Nanobody design against a DUF2147 domain-containing protein from Gammaproteobacteria

Target sequence: MLRFLVSSFILVASIFSAQAKGDCDISGIWNHSDKPAKLLIDLNKAEATVYSHDNHMKAVGLVVLKAVKPASHASLWDAQMYSAEDDSFVDVQITSKDCNQLNVVYQGDKVLNLVR

Starting nanobody and initial template, numbered sequentially along the chain: QVQLVESGGGSVQAGGSLRLSCAASGSTSSIAVMGWFRQAPGKEREGVAALIIRRGKTYYADSVKGRFTVSLDNAKNTVYLQMNSLKPEDTALYYCAAVPYSDRFGIGLPWYDYWGQGTQVTVSA

Here is the predicted structure of the unmutated complex.
């Protein structure tokens, strides 16, 4: 039956996703290292948005990173980050460390650190 | 730490001019953006002007474009707001504020961590 093949395919895909590529899945909620704020990384939208901000509710839902995609190297992602200094989105790289720390780097400078 | 002190406020008749000063002291080399804000009684604080230190780029609220000019004296660590053609609607408590270099990107919007105590500007008809 086609339903069995589809169900088996889904189960195999679920196992494959959990086992093979579960490390350094950067989706989900991340804490800002220095500010009382959390970001949500949604790889289906290729975005990171403000999930919460204890001191500034108007920030919730604002796009911090967009066009998030895997780079050519492991543990690297390309993205565009909103820069208050430029009032525009600029090209950045995201590096992960042990899948529990992200650094966003602009021209060699760390401009955002997230932890979970 | 950075300290900001505004001065130059006062009373003036409509059509007049004032120049506000914002003197920065402390770790001033770590400032990325200097901004001017104002708050009238019963209103929300609003952005007036901003200066991007490293790029020299300036921004103005539509209500003040062509009348207000922000400038920097690096030697004195002082930012100025030249206010010309003043209107009664410009009456407010004016603040300077700064975005530190470590947060120059902000989190979706600029994050002004340092604020002065404000200087009053009163424009009579």
């Amino acid at each position: 039956m086609l339903r069995f093949l589809v169900s088996s395919f889904i189960l195999v895909a679920s196992i494959f996703s959990a086992q093979a590529k579960g490390d350094c899945d950067i989706s989900g909620i991340w804490n800002h290292s220095d500010k009382p704020a959390k970001l949500l990384i949604d790889l289906n939208k290729a975005e990171a948005t403000v999930y919460s901000h204890d001191n500034h509710m108007k920030a919730v839902g604002l796009v911090v990173l967009k066009a998030v995609k895997p780079a050519s190297h492991a543990s690297l992602w390309d993205a565009q980050m909103y820069s208050a200094e430029d009032d525009s989105f600029v090209d950045v790289q995201i590096t992960s460390k042990d899948c529990n720390q992200l650094n966003v780097v602009y021209q060699g400078d760390k401009v955002l650190n997230l932890v979970r | 730490q950075v300290q900001l002190v505004e001065s130059g406020g006062g009373s003036v008749q409509a059509g007049g001019s004032l120049r506000l000063s914002c003197a920065a002291s402390g770790s001033t080399s770590s400032i990325a953006v200097m901004g001017w804000f104002r708050q009238a009684p019963g209103k929300e604080r609003e952005g007036v002007a901003a200066l991007i230190i490293r790029r020299g780029k300036t921004y103005y609220a539509d209500s003040v474009k062509g009348r207000f000019t922000v400038s920097l004296d690096n030697a004195k660590n002082t930012v100025y707001l030249q206010m010309n053609s003043l209107k009664p609607e410009d009456t407010a408590l004016y603040y300077c504020a700064a975005v530190p270099y470590s947060d120059r990107f902000g989190i979706g919007l600029p994050w002004y961590d340092y604020w002065g105590q404000g200087t009053q500007v009163t424009v009579s008809a």

All structures and binding outcomes here were computer predictions, not measurements.

Carrying Arg54Tyr/Phe105Gln, the nanobody was predicted to be a far weaker binder than the template. In the template, Arg54 of CDR2 formed a salt bridge with target Glu85. Phe105 of CDR3 lay against target Met81, Ser83, Val90, Tyr106 and Val111, its backbone hydrogen-bonded to that of Ala84. The candidate could not be placed reliably. Losing the charge pair and putting a polar amide on a largely nonpolar patch could both have contributed.

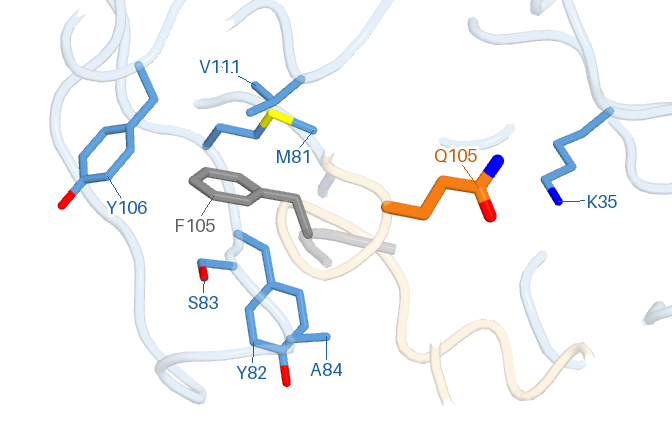
Phe105Gln, laid onto the template's pose near target Met81, Tyr106 and Val111, with the old side chain gray, the new one orange and target residues blue. Dashes in these pictures mark polar contacts in a single prediction; the text counts only contacts that most of the models share.

Looked at Arg54Val/Arg104Gly. Predicted call: greatly reduced binding. Arg104 of CDR3 had formed salt bridges with target Glu85 and Asp109, plus a backbone hydrogen bond with Glu85. No dependable pose emerged. Removing both arginines probably left this acidic region short of partners, and glycine may also have loosened the loop.

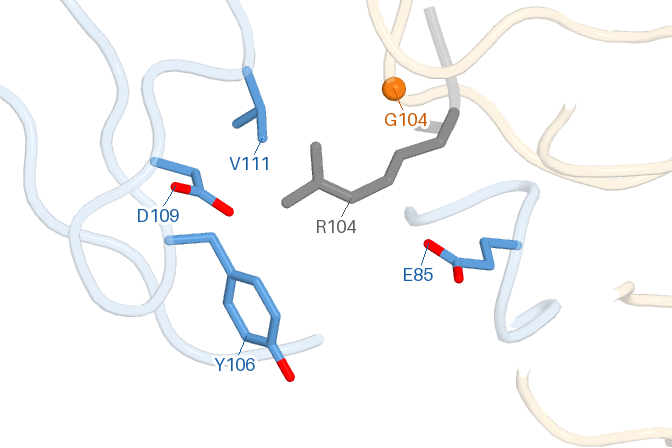
Arg104Gly, laid onto the template's pose near target Glu85 and Asp109.

Introducing Tyr59Phe/Gly108Phe decreased the predicted affinity. Tyr59 of CDR2 had only grazed target Asp86 and Asp87, while Gly108 of CDR3 brushed Leu62, Val63, Val64 and Tyr82 on the target. The candidate's placement was uncertain, and such light contacts explained little. One possibility was that a phenyl ring had no room where the glycine sat.

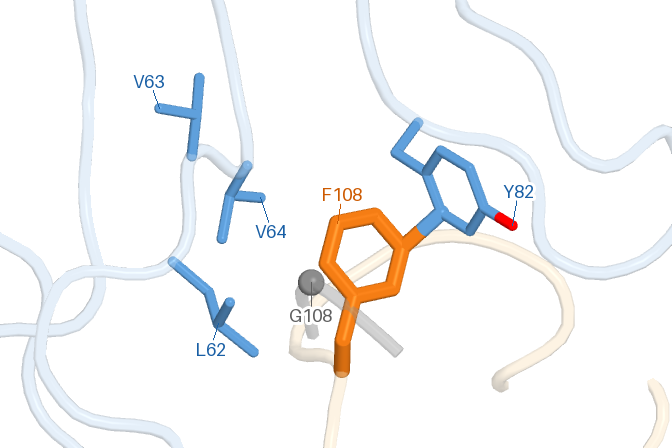
Gly108Phe beside target Leu62, Val63, Val64 and Tyr82.

With Arg54Lys/Tyr101Pro, the nanobody was expected to bind more weakly than the template. Lysine kept the positive charge that had paired with target Glu85, and Tyr101 of CDR3 had made only glancing contact with target Asp109, yet the model settled on no trustworthy complex. Proline may have distorted CDR3, or lysine may have been a poor substitute for arginine's broad guanidinium group.

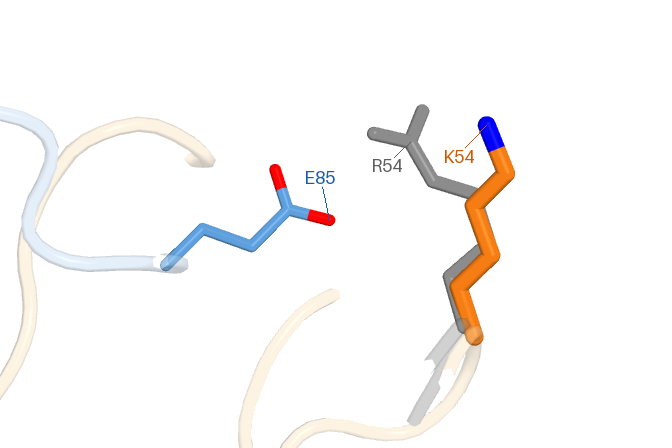
Arg54Lys, laid onto the template's pose near target Glu85.

For Gly106Leu/Ile107Asp, the predicted call was reduced binding. In CDR3, Gly106 had skimmed target Met81 and Ala84, and Ile107 had rested against target His32 and Lys35. The new pose was too uncertain to read. Aspartate might have paired with the lysine, but it plausibly cost nonpolar contact; the leucine's share could not be separated.

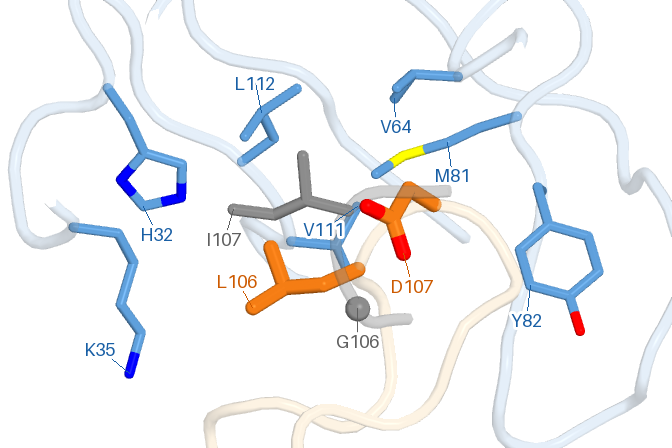
Gly106Leu/Ile107Asp, laid onto the template's pose near target His32, Lys35 and Met81.

Introducing Ala32Ile/Gly106Asp increased the predicted affinity, and this candidate became the template. Ala32 of CDR1 had made no lasting contact, whereas the longer Ile32 reached target Ala84 and Glu85. Binder Asp106 gained a hydrogen bond to target His32 and a salt bridge with Lys35. Either mutation could have supplied the gain. The pose also shifted: binder Arg54 added a salt bridge to target Asp86, while binder Arg104 lost its salt bridges and framework Glu44 lost one with target Lys58.

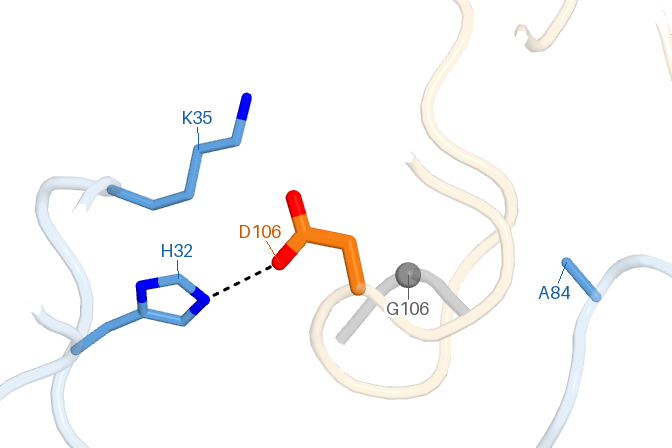
Gly106Asp beside target His32, Lys35 and Ala84.

Carrying Arg54Leu/Phe105Gln, the nanobody probably bound far more weakly than the new template. Arg54 had been pairing with both target Glu85 and Asp86, which leucine could not do. Phe105 had covered its earlier patch along with target Tyr82. No credible pose was found, so the lost charge and the lost aromatic surface both remained suspects.

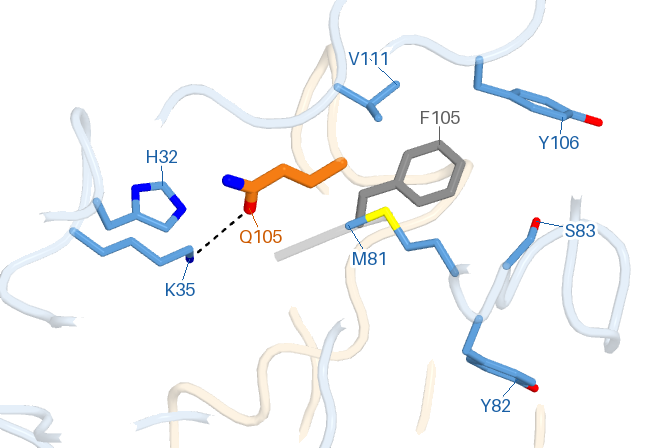
Phe105Gln beside target Met81, Tyr82, Tyr106 and Val111.

Looked at Phe105Val alone. Predicted call: greatly reduced binding. Valine still touched target Met81, Ser83, Tyr106 and Val111, but no longer reached Tyr82 or Val90. Binder Asp106 lost its salt bridge with target Lys35, although binder Arg104 regained one with target Asp109. This single mutation suggested that being nonpolar was not enough at binder position 105: the patch seemed to need the ring's size and shape.

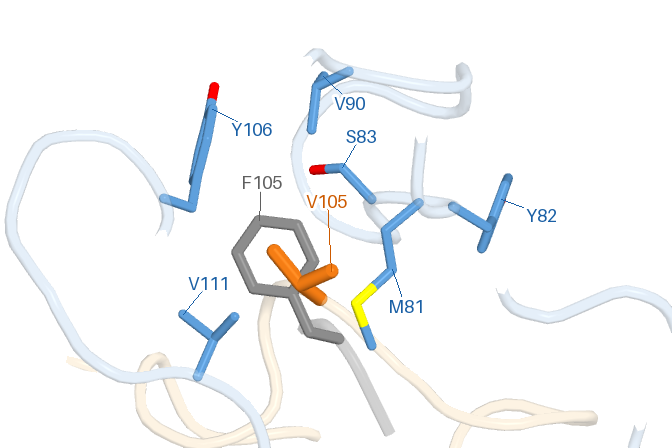
Phe105Val beside target Met81, Tyr82, Val90, Tyr106 and Val111.

Introducing Phe105Gly/Leu109Phe sharply decreased the computed affinity. Glycine removed the ring from the patch around target Met81, and Leu109 of CDR3, which had nestled against target Ala59 and Leu62, became bulkier. The complex could not be modelled with confidence. Given the valine result, losing Phe105 may have been enough, so little was learned about binder position 109.

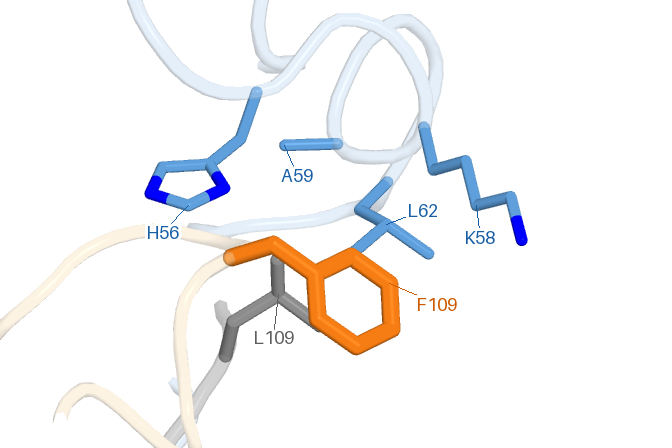
Leu109Phe beside target His56, Lys58, Ala59 and Leu62.

With Trp111Glu, the nanobody was predicted to bind more strongly, and the mutation was kept in the template. Trp111 of CDR3 had leaned on target His53 and His56; the glutamate instead formed a hydrogen bond with His56. This part of the target, with its histidines and nearby Lys35, apparently suited an acidic hydrogen-bond acceptor better than a large indole.

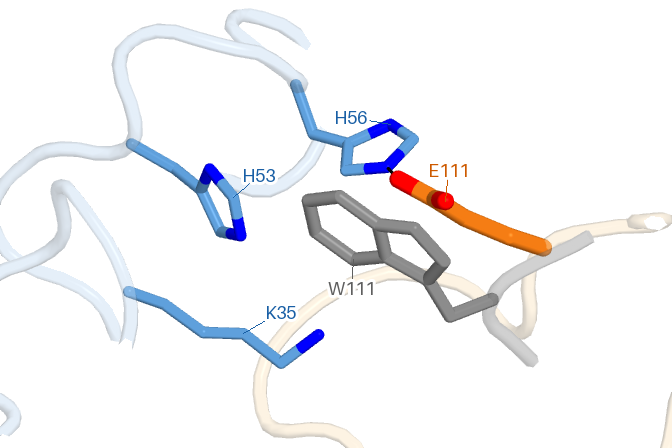
Trp111Glu beside target Lys35, His53 and His56.

The predicted call on Tyr101Asp/Asp106Gly was reduced binding. Binder Tyr101 had come to lie against target Glu85, so aspartate put one negative charge close to another. Glycine at binder position 106 gave up the salt bridge with target Lys35 and made no stable contact. Binder Glu111 also lost its hydrogen bond to target His56. Repulsion and lost contacts probably outweighed a restored salt bridge between binder Arg104 and target Glu85.

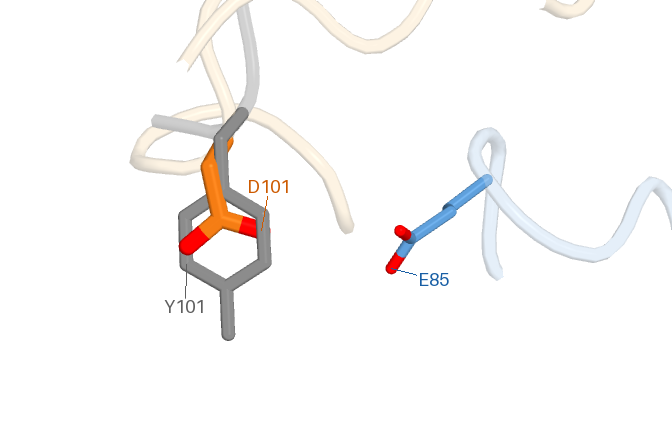
Tyr101Asp beside target Glu85.

Introducing Arg55Gly/Tyr59Lys left the predicted affinity about the same, and the template was retained. In CDR2, glycine lost the contact Arg55 had made with target Asp86, while Lys59 replaced the tyrosine's hydrogen bond to target Asp87 with a salt bridge. Binder Lys57 also touched Asp87, and binder Glu44 paired with target Lys58 again. Gains may have offset losses, or neither mutation mattered much.

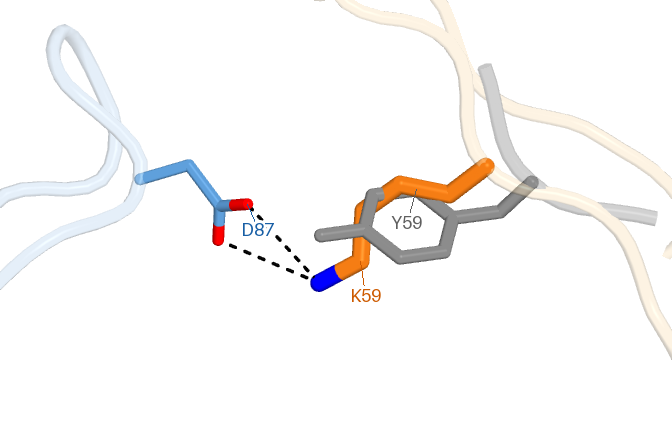
Tyr59Lys beside target Asp87.

Carrying Ile32Gln/Ile107Gly, the nanobody was expected to be a much weaker binder than the template. Binder Ile32 had sat against target Ala84 and Glu85, and binder Ile107 among target His32, Leu39, His53 and Val64. The candidate had no reliable placement. Glycine presumably left that largely nonpolar site empty, though the polar glutamine may have added to the loss.

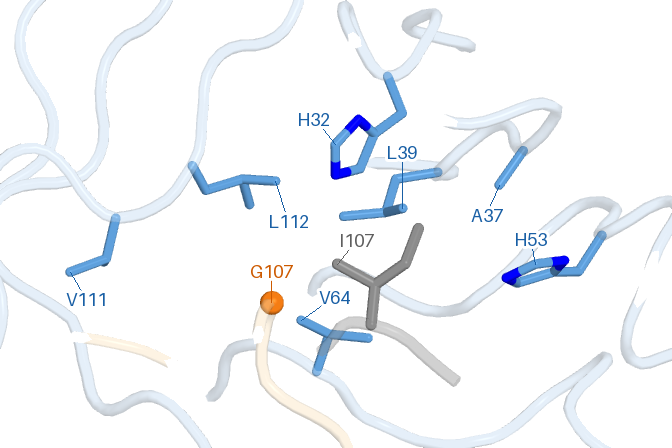
Ile107Gly, laid onto the template's pose near target His32, Leu39, His53 and Val64.

Looked at Asp106Val/Pro110Val. Predicted call: enhanced binding, so both mutations entered the template. Binder Val106 traded the salt bridge with target Lys35 for contact with target Tyr82 and Ala84, including a backbone hydrogen bond with Tyr82. Pro110 of CDR3 had touched target Ala84, but Val110 made no consistent contact. Binder Leu109 gained contact with target Lys58, and binder Glu111 lost its hydrogen bond to target His56. Valine favors an extended backbone, which may have helped the new pairing, but removing the proline could also have mattered.

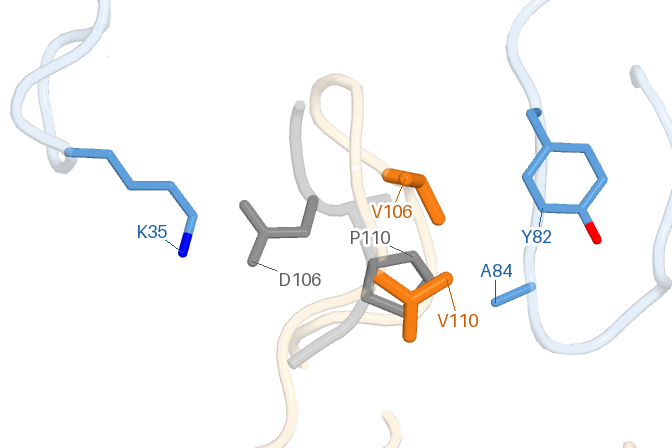
Asp106Val/Pro110Val beside target Lys35, Tyr82 and Ala84.

Introducing Ile107Arg greatly decreased the predicted affinity. Binder Ile107 had fitted against target His32, Val64 and Leu112; arginine lay instead along target Leu62 and Tyr82. The pose shifted, breaking the contacts of binder Val106 with target Tyr82 and binder Tyr59 with target Asp87. The site apparently could not accommodate a long, charged side chain, consistent with the losses in candidates carrying aspartate or glycine in place of this isoleucine.

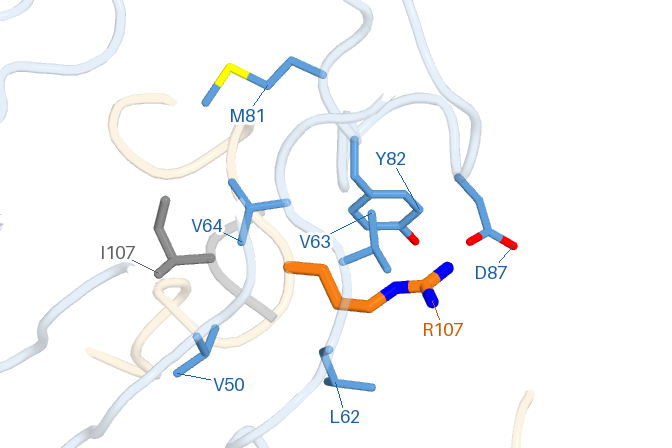
Ile107Arg beside target Leu62, Val64 and Tyr82.

With Val106Gly, the nanobody was predicted to bind more weakly than the template. The valine's contacts with target Tyr82 and Ala84, including the backbone hydrogen bond, gave way to faint ones with target Val64 and Met81. Binder Asp103 also lost its salt bridge with target Lys35. The valine therefore seemed to contribute in its own right, perhaps by both adding surface and steadying the loop.

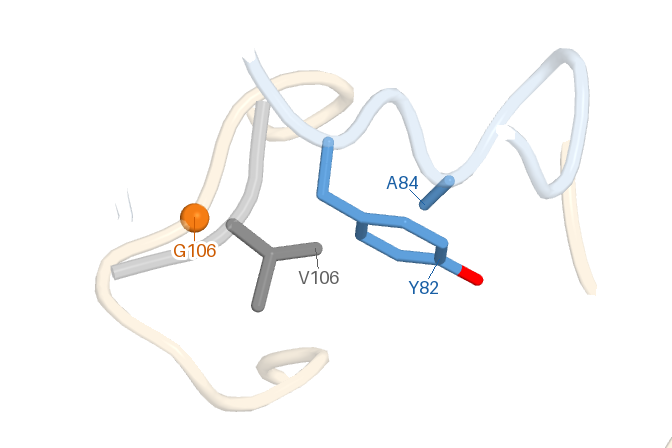
Val106Gly beside target Tyr82 and Ala84.

The best design overall carried Ala32Ile/Gly106Val/Pro110Val/Trp111Glu relative to the start. It was predicted to bind far better than the starting nanobody, with a confidently modelled interface.

Final sequence: QVQLVESGGGSVQAGGSLRLSCAASGSTSSIIVMGWFRQAPGKEREGVAALIIRRGKTYYADSVKGRFTVSLDNAKNTVYLQMNSLKPEDTALYYCAAVPYSDRFVIGLVEYDYWGQGTQVTVSA

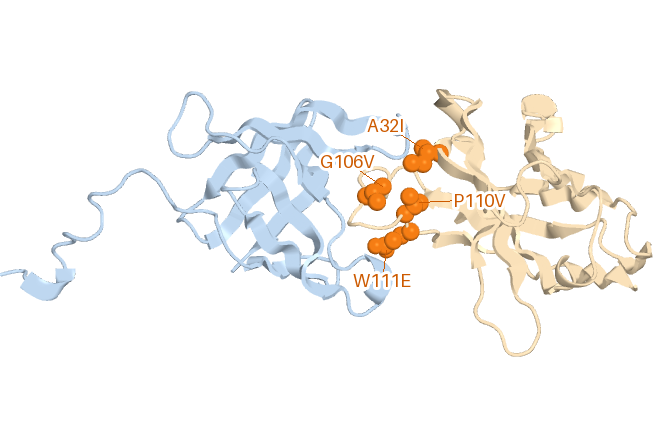
The whole final complex, with the target pale blue, the binder pale orange and side chains that differ from the start as orange spheres.

The predictions favored a nonpolar core in CDR3. Binder position 105 wanted a large aromatic ring against target Met81, Ser83, Val90, Tyr106 and Val111. Position 107 wanted a branched aliphatic side chain against target His32, Val64 and Leu112. Between them, valine suited position 106, pairing through its backbone with target Tyr82. Binder Leu109 and Ile32 added contact around target Leu62 and Ala84, respectively, though neither was tested alone.

Around that core, the predictions favored complementary charge. Glutamate was preferred to tryptophan at binder position 111, and in the final model it formed a salt bridge with target Lys35 and a hydrogen bond with His53. Binder Asp103 also paired with Lys35. The target's acidic Glu85, Asp86 and Asp87 were met by binder Arg54, Arg55 and Tyr59, and target Asp109 by binder Arg104. Every candidate lacking Arg54 fared worse, although each carried a second mutation, while Arg55 and Tyr59 could be replaced together at little predicted cost.

The predictions argued most clearly against shrinking binder Phe105, putting arginine in place of Ile107, or reducing Val106 to glycine. On evidence from paired mutations only, they also disfavored a polar residue at binder position 105, aspartate or glycine at 107, bulk at 108, and an acidic side chain next to target Glu85.